# Engineering an antibody against a TfoX N-terminal domain-containing protein

The surface covered on this TfoX N-terminal domain-containing protein consisted mostly of strands and loops, where methionines and phenylalanines lay among charged side chains. The binder was an antibody Fv, numbered here sequentially along each chain.

Target: MAYDNFLADRIRLCLKEKHISFEEKKMMGGLCFMVEDKMCVGVVKDNLMARIDPDIYDKALQKKGCREMDFTGRPMKGFVFVEPEGIDLDQDLNYWIQLCLKYNPKAKSSKKKQP

Starting design: VH: EVQLVESGGGLVQPGGSLRLSCAASGFTVSDSNMNWVRQAPGKGLEWVGEIPSKLFLGTTHYAESVKGRFTISRDDSKNSLYLQMNSLKTEDTAVYYCARFPLGPLFIFFGEDNVDPWGQGTTVTVSS VL: DIVMTQTPLSLSVTPGQPASISCKSSQSFEGLFGYILLNWVLQKPGQSPQRLIYEQSKRDSGVPDRFSGSGSGTDFTLKISRVEAEDVGVYYCMQLTLPPTFGQGTKLEIK

In silico complex, binder last:
């Protein structure tokens, strides 16, 4: 199992309660929730993967269970993992999802831009 | 449509300086991890350095053989990548390529196409 | 730095026959999400390098299906099921963790 299905269900419920349209995309090692064709939030193993505003990134890293997302030796600005201790409570999960949704309109689209 | 074109190569004396340029079209340089790779005459490919896209936290990185002497930069207004080469040595003689190395799985996150363009290369000869 | 070691460094193949190139890394480099960023690159005579295989086994657009990549851990292989004259050149494996590194190259010739 590449990702925690219970966490994925919690995210689905949170987004549905907020009336957010989303598409799920599986990736090796995880599940991504796409909002307006942009990666918004996801699950990797038992961690939440959150795409947040780069301007609050350093502050977010100080929160319980939050750590840097490093890809191939290259840290990704605005991307964090939140371990189970930081999202066990639904209010904590909701906090992170709200940050992701707040940033999403500013985020770069995952779809290729046409010239 | 995706294209890289290097320029600025030439003959230079040891200890001299030279600035290479790489003009990009069909994609935005600042959204990509851009690289310089060189190939000495009759030799294999050698990575020179990387400037990360604005989407990453990192700074420029360099091969140990050029660290402290070479500097990679970009100009977003010209969609161009640069390699400033100082304190040149004869072993820096090579064809220099600029290249984009897509990190594959990140197309889900950023919409980067999975095309790895290389330029045609520009030749630097360091000789007295 | 991860050292990429290719074998053989040179090979000469009769047209229509298979070819196999090995690439061995000094350590594993499976990244986050389980991706292995191992590319195979061909430099034809007088040309710039061009990618053939990415993520160890995926063919780039326009690459014939006679090319296949495989491997895991530290051991990777590029195979050409039936070598053609247009396949001549130098083949490099490369890995894309920071810092990126290349194998020494394998020169493929037609005999």
């Amino acid at each position: 199992m590449a990702y925690d299905n219970f966490l994925a269900d919690r995210i689905r419920l949170c987004l549905k309660e907020k009336h957010i349209s989303f598409e799920e995309k599986k990736m090796m090692g995880g599940l991504c929730f796409m909002v307006e064709d942009k990666m918004c939030v996801g699950v990797v193993k038992d961690n939440l993967m959150a795409r947040i505003d780069p301007d609050i990134y350093d502050k977010a890293l100080q929160k319980k269970g939050c750590r840097e997302m490093d890809f191939t030796g290259r840290p990704m600005k605005g991307f964090v993992f939140v371990e189970p201790e930081g999202i066990d409570l639904d209010q904590d999960l909701n906090y992170w999802i709200q940050l992701c949704l707040k940033y999403n309109p500013k985020a770069k689209s995952s779809k290729k831009k046409q010239p | 449509e995706v294209q890289l074109v290097e320029s600025g190569g030439g003959l230079v004396q040891p200890g001299g300086s030279l600035r290479l340029s790489c003009a990009a079209s069909g994609f935005t340089v600042s959204d990509s991890n851009m690289n310089w790779v060189r190939q000495a005459p009759g030799k294999g490919l050698e990575w020179v350095g990387e400037i990360p896209s604005k989407l990453f936290l990192g700074t420029t990185h360099y091969a140990e053989s050029v660290k402290g002497r070479f500097t990679i930069s970009r100009d977003d207004s010209k969609n161009s990548l640069y390699l400033q080469m100082n304190s040149l040595k004869t072993e820096d003689t090579a064809v220099y390529y600029c290249a984009r190395f897509p990190l594959g799985p990140l197309f889900i996150f950023f919409g980067e196409d999975n095309v790895d363009p290389w330029g045609q290369g520009t030749t630097v000869t360091v000789s007295s | 730095d991860i050292v990429m070691t290719q074998t053989p460094l040179s090979l000469s193949v009769t047209p229509g026959q298979p070819a196999s190139i090995s690439c061995k890394s000094s350590q594993s480099f499976e990244g986050l999400f389980g991706y292995i960023l191992l590319n195979w690159v061909l430099q034809k005579p007088g040309q710039s390098p061009q990618r053939l295989i990415y993520e160890q086994s995926k063919r780039d657009s326009g690459v014939p299906d006679r090319f296949s990549g495989s491997g895991s851990g530290t051991d990777f292989t590029l195979k050409i099921s039936r070598v053609e004259a247009e396949d001549v050149g130098v083949y490099y494996c490369m890995q894309l963790t920071l810092p990126p590194t290349f194998g020494q190259g394998t020169k493929l010739e037609i005999k």

All structures were predicted, and the binding outcomes were computed from them rather than measured.

## Heavy-chain Glu50 to Tyr and Phe56 to Glu

Relative to the starting design, these substitutions were predicted to be detrimental to binding. In CDR-H2, Tyr50 replaced a salt bridge to target Arg74 with a hydrogen bond, while Glu56 kept contact with that arginine but lost target Met76. Either loss could have contributed, and the starting design remained the current lead.

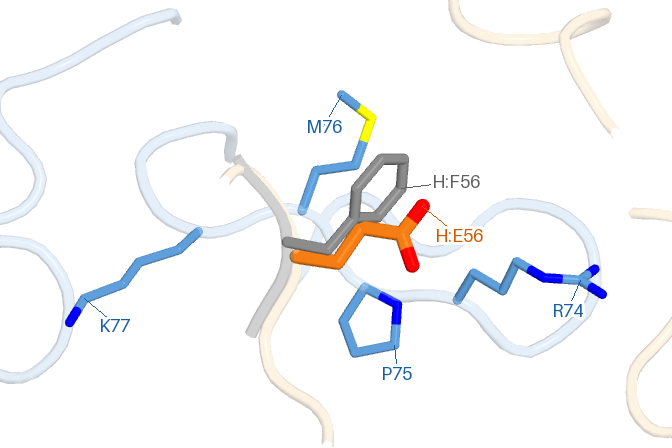
Heavy-chain Phe56 to Glu beside target Arg74 and Met76, with the old side chain gray, the new one orange and target residues blue. These views use one predicted model apiece and draw its polar contacts as dashes; only those that persist from model to model count as bonds in the text.

## Heavy-chain Ile108 to Met and light-chain Tyr35 to Trp

This pair was likely a wash. Met108 lay against target Met27, as isoleucine had, and Trp35 kept target Met28 while also reaching Phe71. The larger ring brought no evident benefit, and neither substitution was kept.

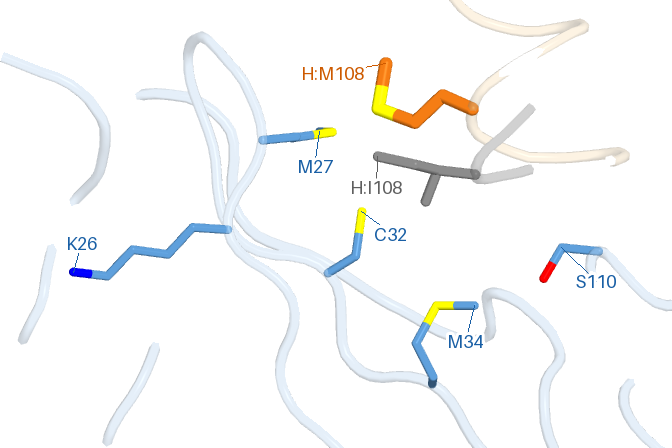
Heavy-chain Ile108 to Met near target Met27, Cys32 and Met34.

## Heavy-chain Phe56 to His and light-chain Leu32 to Arg

This mutant showed better predicted binding and became the current lead. His56 preserved the contacts with target Arg74 and Met76. In CDR-L1, Leu32 had touched target Met69, Phe71 and Phe81. Arg32 kept Phe81 and formed a salt bridge with target Glu83, despite the like charge of target Arg67 nearby. The new charge pair plausibly helped, although the pose also moved.

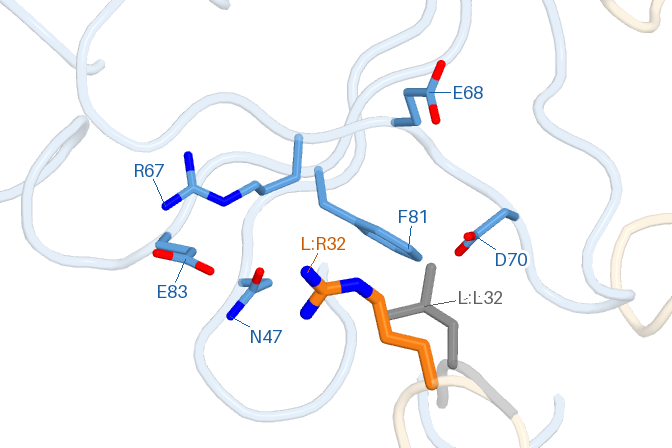
Light-chain Leu32 to Arg near target Arg67, Phe81 and Glu83, with the old binder laid onto the new pose.

## Heavy-chain Phe110 to Tyr and light-chain Leu98 to Tyr

Together, these substitutions disfavored binding in the model and were dropped. Tyr110 made a backbone hydrogen bond with target Ser110 but lost phenylalanine's packing against target Met76 and Phe79, perhaps because a hydroxyl suited that nonpolar patch poorly. Tyr98, like leucine, rested against target Arg74.

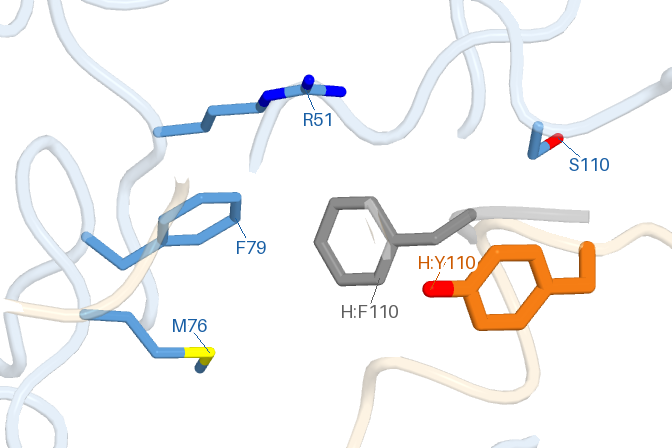
Heavy-chain Phe110 to Tyr near target Met76, Phe79 and Ser110.

## Heavy-chain Leu106 to Met and light-chain Glu55 to Tyr

Relative to the current lead, this pair was predicted to be neutral for binding. Met106 kept target Phe71 and Met76 but lost Met27, while Tyr55 packed against target Met28, which glutamate had only grazed. Gain and loss may have cancelled, and the lead stood.

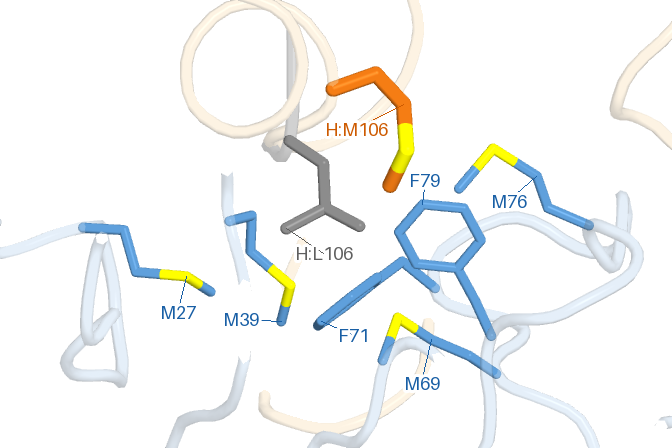
Heavy-chain Leu106 to Met among target Met27, Phe71 and Met76.

## Heavy-chain Asp31 to Met and Phe101 to Gln

These substitutions likely made little difference and were not kept. Met31 gave up the salt bridge to target Lys108, while Gln101 reached target Arg74 from a position that had made no steady contact. The bridge therefore seemed dispensable, or at least replaceable.

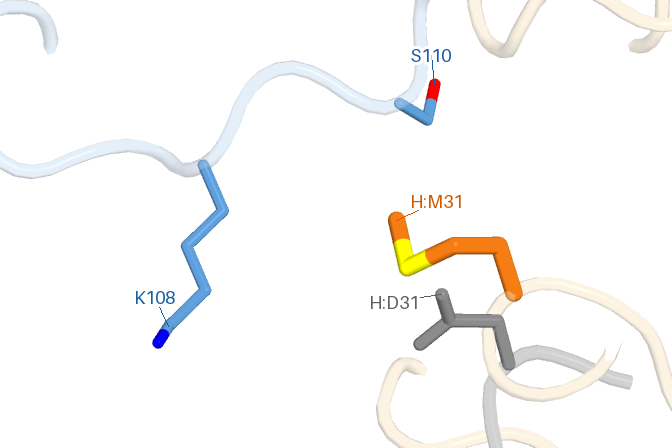
Heavy-chain Asp31 to Met near target Lys108 and Ser110.

## Heavy-chain Leu55 to Val and light-chain Arg32 to Ile

This mutant showed poorer predicted binding and was discarded. The shorter Val55 kept its backbone hydrogen bond to target Lys77 but no longer reached Met76. Ile32 still touched target Phe81 but could not pair with Glu83, consistent with a useful role for the arginine's charge.

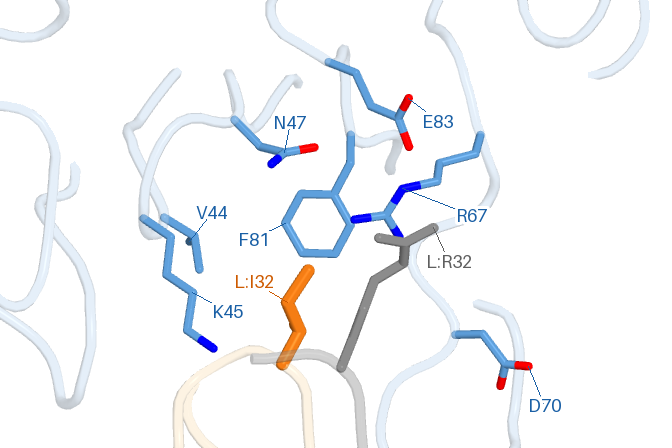
Light-chain Arg32 to Ile near target Arg67, Phe81 and Glu83.

## Heavy-chain His56 to Trp and Pro105 to Leu

This pair had a neutral influence on modelled binding, leaving the lead unchanged. Trp56 added target Phe71 to histidine's contacts, while Leu105 kept Phe71 but lost target Met27. The binder shifted, and heavy-chain Leu55 lost its hold on target Met76 and Lys77, so contacts appeared to have been merely traded.

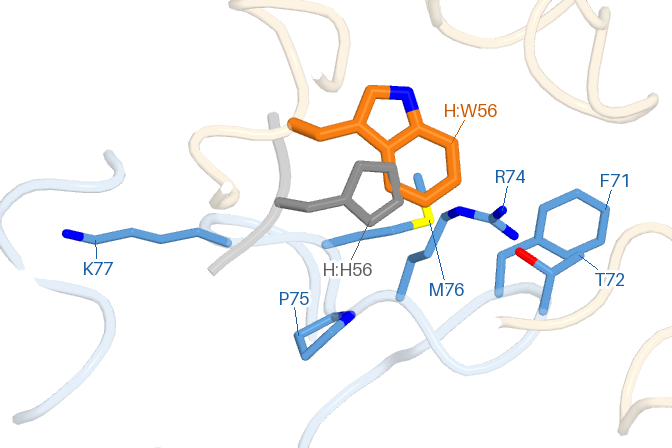
Heavy-chain His56 to Trp beside target Phe71, Arg74 and Met76.

## Heavy-chain Leu106 to Trp and light-chain Leu98 to Asp

Compared with the current lead, these substitutions were predicted to harm binding and were dropped. Trp106 kept target Met76 but exchanged Met27 and Phe71 for Met69 and Phe79. Asp98 scarcely reached target Arg74, against which leucine had packed. Placing an opposite charge nearby did not guarantee a salt bridge.

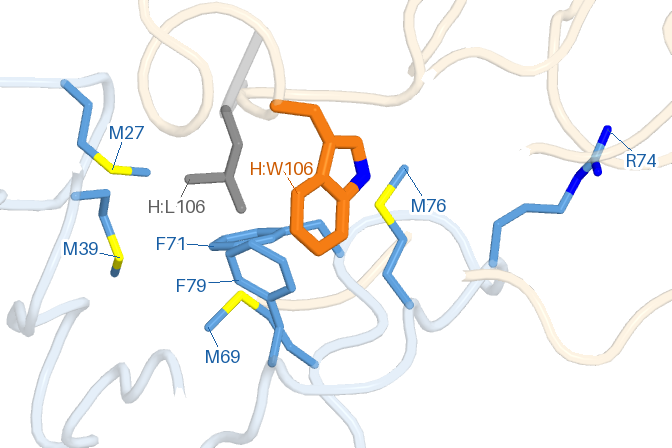
Heavy-chain Leu106 to Trp among target Met69, Met76 and Phe79.

## Heavy-chain Thr28 to Lys and light-chain Gly34 to Tyr

This pair was likely a wash and was not retained. Neither threonine nor lysine at heavy-chain position 28 engaged the target steadily. Tyr34 packed against target Lys45, whereas glycine had brushed Met1 and Met28. Elsewhere, heavy-chain Asp31 lost its salt bridge, again without an evident net cost.

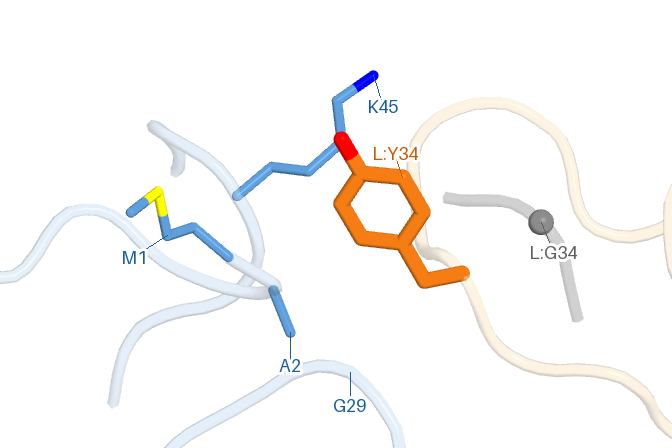
Light-chain Gly34 to Tyr near target Met1 and Lys45.

## Heavy-chain Gly26 to Phe and light-chain Thr97 to Gln

This mutant showed essentially unchanged predicted binding, so the lead stayed. Phe26 only grazed target Gln114. Gln97 kept threonine's contact with target Thr72 and added hydrogen bonds to the backbone of Phe71 and Gly73, which may have done little more than replace bonds to water.

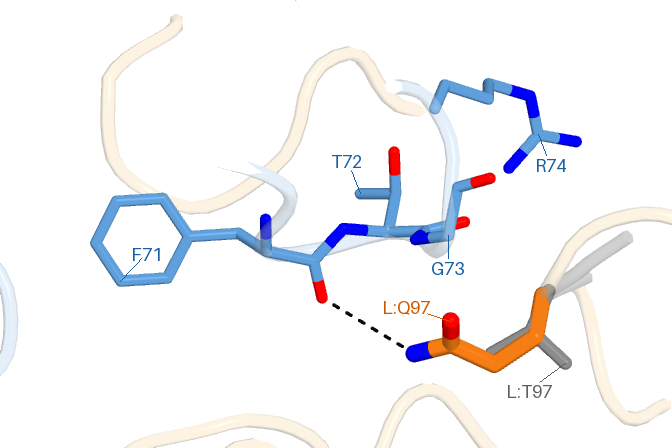
Light-chain Thr97 to Gln beside target Phe71, Thr72 and Gly73.

## Heavy-chain Ile108 to Val and Phe110 to Gly

These CDR-H3 substitutions favored binding in the model, and the mutant became the current lead. Ile108 had only skimmed the target, whereas Val108 settled against target Met27 and Met49. Gly110 surrendered the packing against target Met76 and Phe79. As the pose changed, heavy-chain Phe107 gained target Lys25 and Cys32, and heavy-chain Phe109 gained Met69. Smaller side chains may have let the loop reseat, though neither substitution could be credited alone.

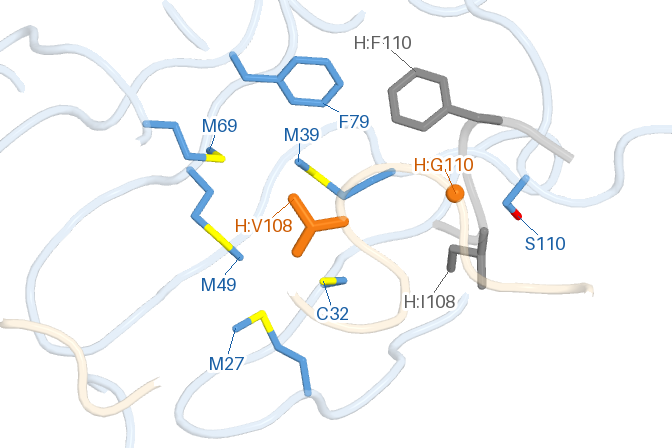
Heavy-chain Ile108 to Val and Phe110 to Gly near target Met27, Met49 and Phe79, with the old binder laid onto the new pose.

## Heavy-chain Glu50 to Ala and Leu106 to Val

Relative to the current lead, this pair was predicted to be highly detrimental and was discarded. No reliable pose emerged, so the new contacts were unknown. Leu106 had only brushed target Met27 in the lead, making the loss of Glu50's salt bridge to target Arg74 the likelier cause.

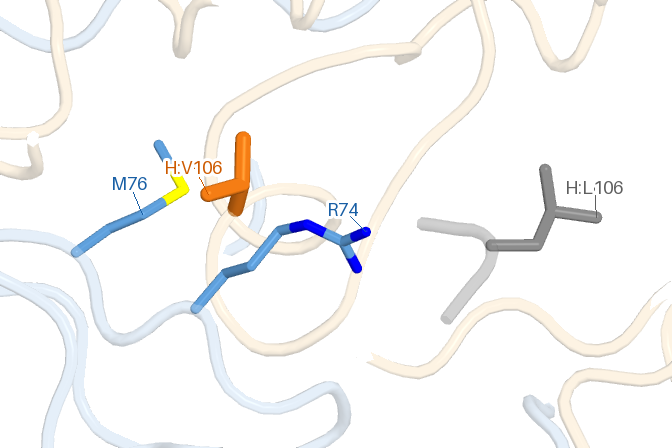
Heavy-chain Leu106 to Val near target Arg74 and Met76, with the mutant laid onto the earlier design's pose.

## Heavy-chain Leu55 to Ile and light-chain Ile36 to Pro

This pair was likely a major setback and was not kept. Ile55 retained the backbone bond to target Lys77 but lost Met76, and Pro36 largely withdrew from target Met28. The binder moved, and heavy-chain Val108 lost target Met27 and Met49. Proline's constrained backbone may have distorted CDR-L1.

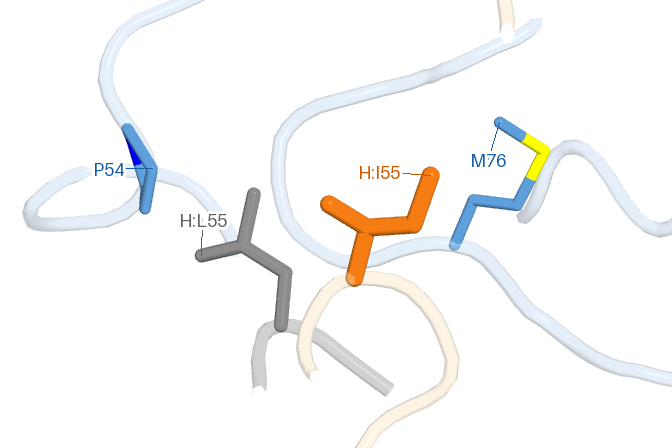
Heavy-chain Leu55 to Ile near target Pro54 and Met76.

## Heavy-chain His56 to Phe and light-chain Arg32 to Leu

This mutant, which restored two starting residues, showed far poorer predicted binding and was dropped. In an altered pose, Phe56 added target Phe71, and Leu32 packed against target Met69 and Phe81, but the salt bridge to Glu83 disappeared. Nonpolar contact apparently could not replace that charge pair.

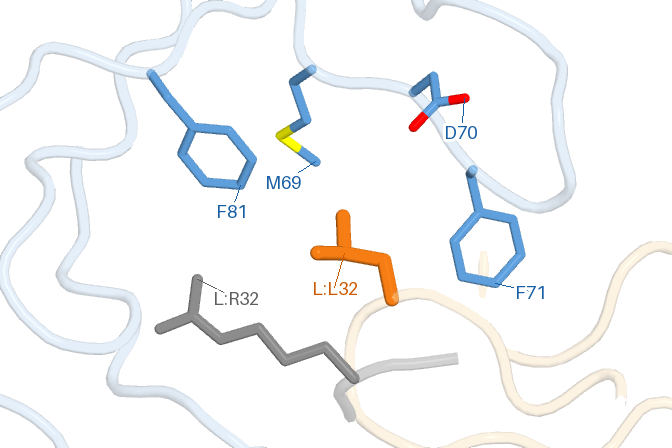
Light-chain Arg32 to Leu near target Met69 and Phe81, with the old binder laid onto the new pose.

## Heavy-chain Asp31 to Tyr and Glu112 to Pro

These substitutions strongly disfavored modelled binding and were not retained. Tyr31 replaced the salt bridge to target Lys108 with packing against Lys108 and Ser110, while Pro112 lost contact with target Ser110. The pose shifted, and heavy-chain Phe107, Val108 and Phe109 each lost some packing. Because losing the bridge had been tolerated earlier, disturbance of CDR-H3 by proline seemed the likelier cause, though tyrosine's bulk could have contributed.

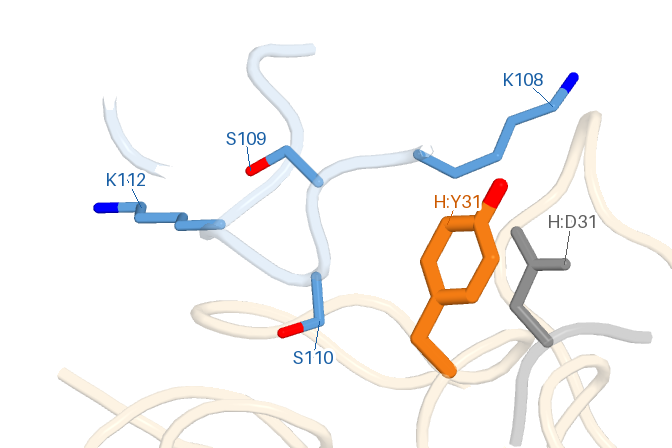
Heavy-chain Asp31 to Tyr near target Lys108 and Ser110.

## The resulting design and the target's preferences

The best design carried heavy-chain Phe56 to His, Ile108 to Val and Phe110 to Gly, together with light-chain Leu32 to Arg. It was predicted to bind far better than the starting design, with moderate confidence in the modelled interface.

Final design: VH: EVQLVESGGGLVQPGGSLRLSCAASGFTVSDSNMNWVRQAPGKGLEWVGEIPSKLHLGTTHYAESVKGRFTISRDDSKNSLYLQMNSLKTEDTAVYYCARFPLGPLFVFGGEDNVDPWGQGTTVTVSS VL: DIVMTQTPLSLSVTPGQPASISCKSSQSFEGRFGYILLNWVLQKPGQSPQRLIYEQSKRDSGVPDRFSGSGSGTDFTLKISRVEAEDVGVYYCMQLTLPPTFGQGTKLEIK

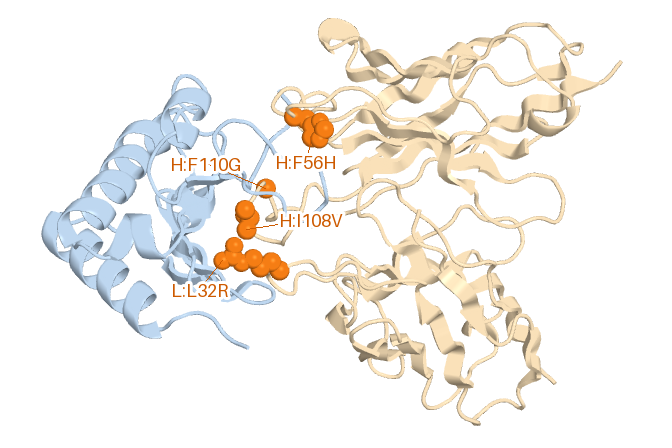
The final complex, with the target pale blue, the binder pale orange and side chains that differ from the start as orange spheres.

The predictions favored a nonpolar center flanked by charge pairs. Heavy-chain Phe107, Val108 and Phe109 covered the methionine-rich surface, with a small residue at heavy-chain position 110, while light-chain Phe33 and Tyr35 added aromatic packing. An acid at heavy-chain position 50 paired with target Arg74, and arginine at light-chain position 32 paired with target Glu83. The target loop from Thr72 to Lys77 was well served by histidine at heavy-chain position 56 and by leucines at heavy-chain positions 55 and 57 and light-chain position 98.

The predictions disfavored mutants that removed either of those charge pairs, replaced heavy-chain Leu55 or light-chain Leu98, or put proline at light-chain position 36 or heavy-chain position 112. Added bulk at the rim generally brought no computed gain. Because every substitution came with a partner, these preferences for individual positions remained inferences.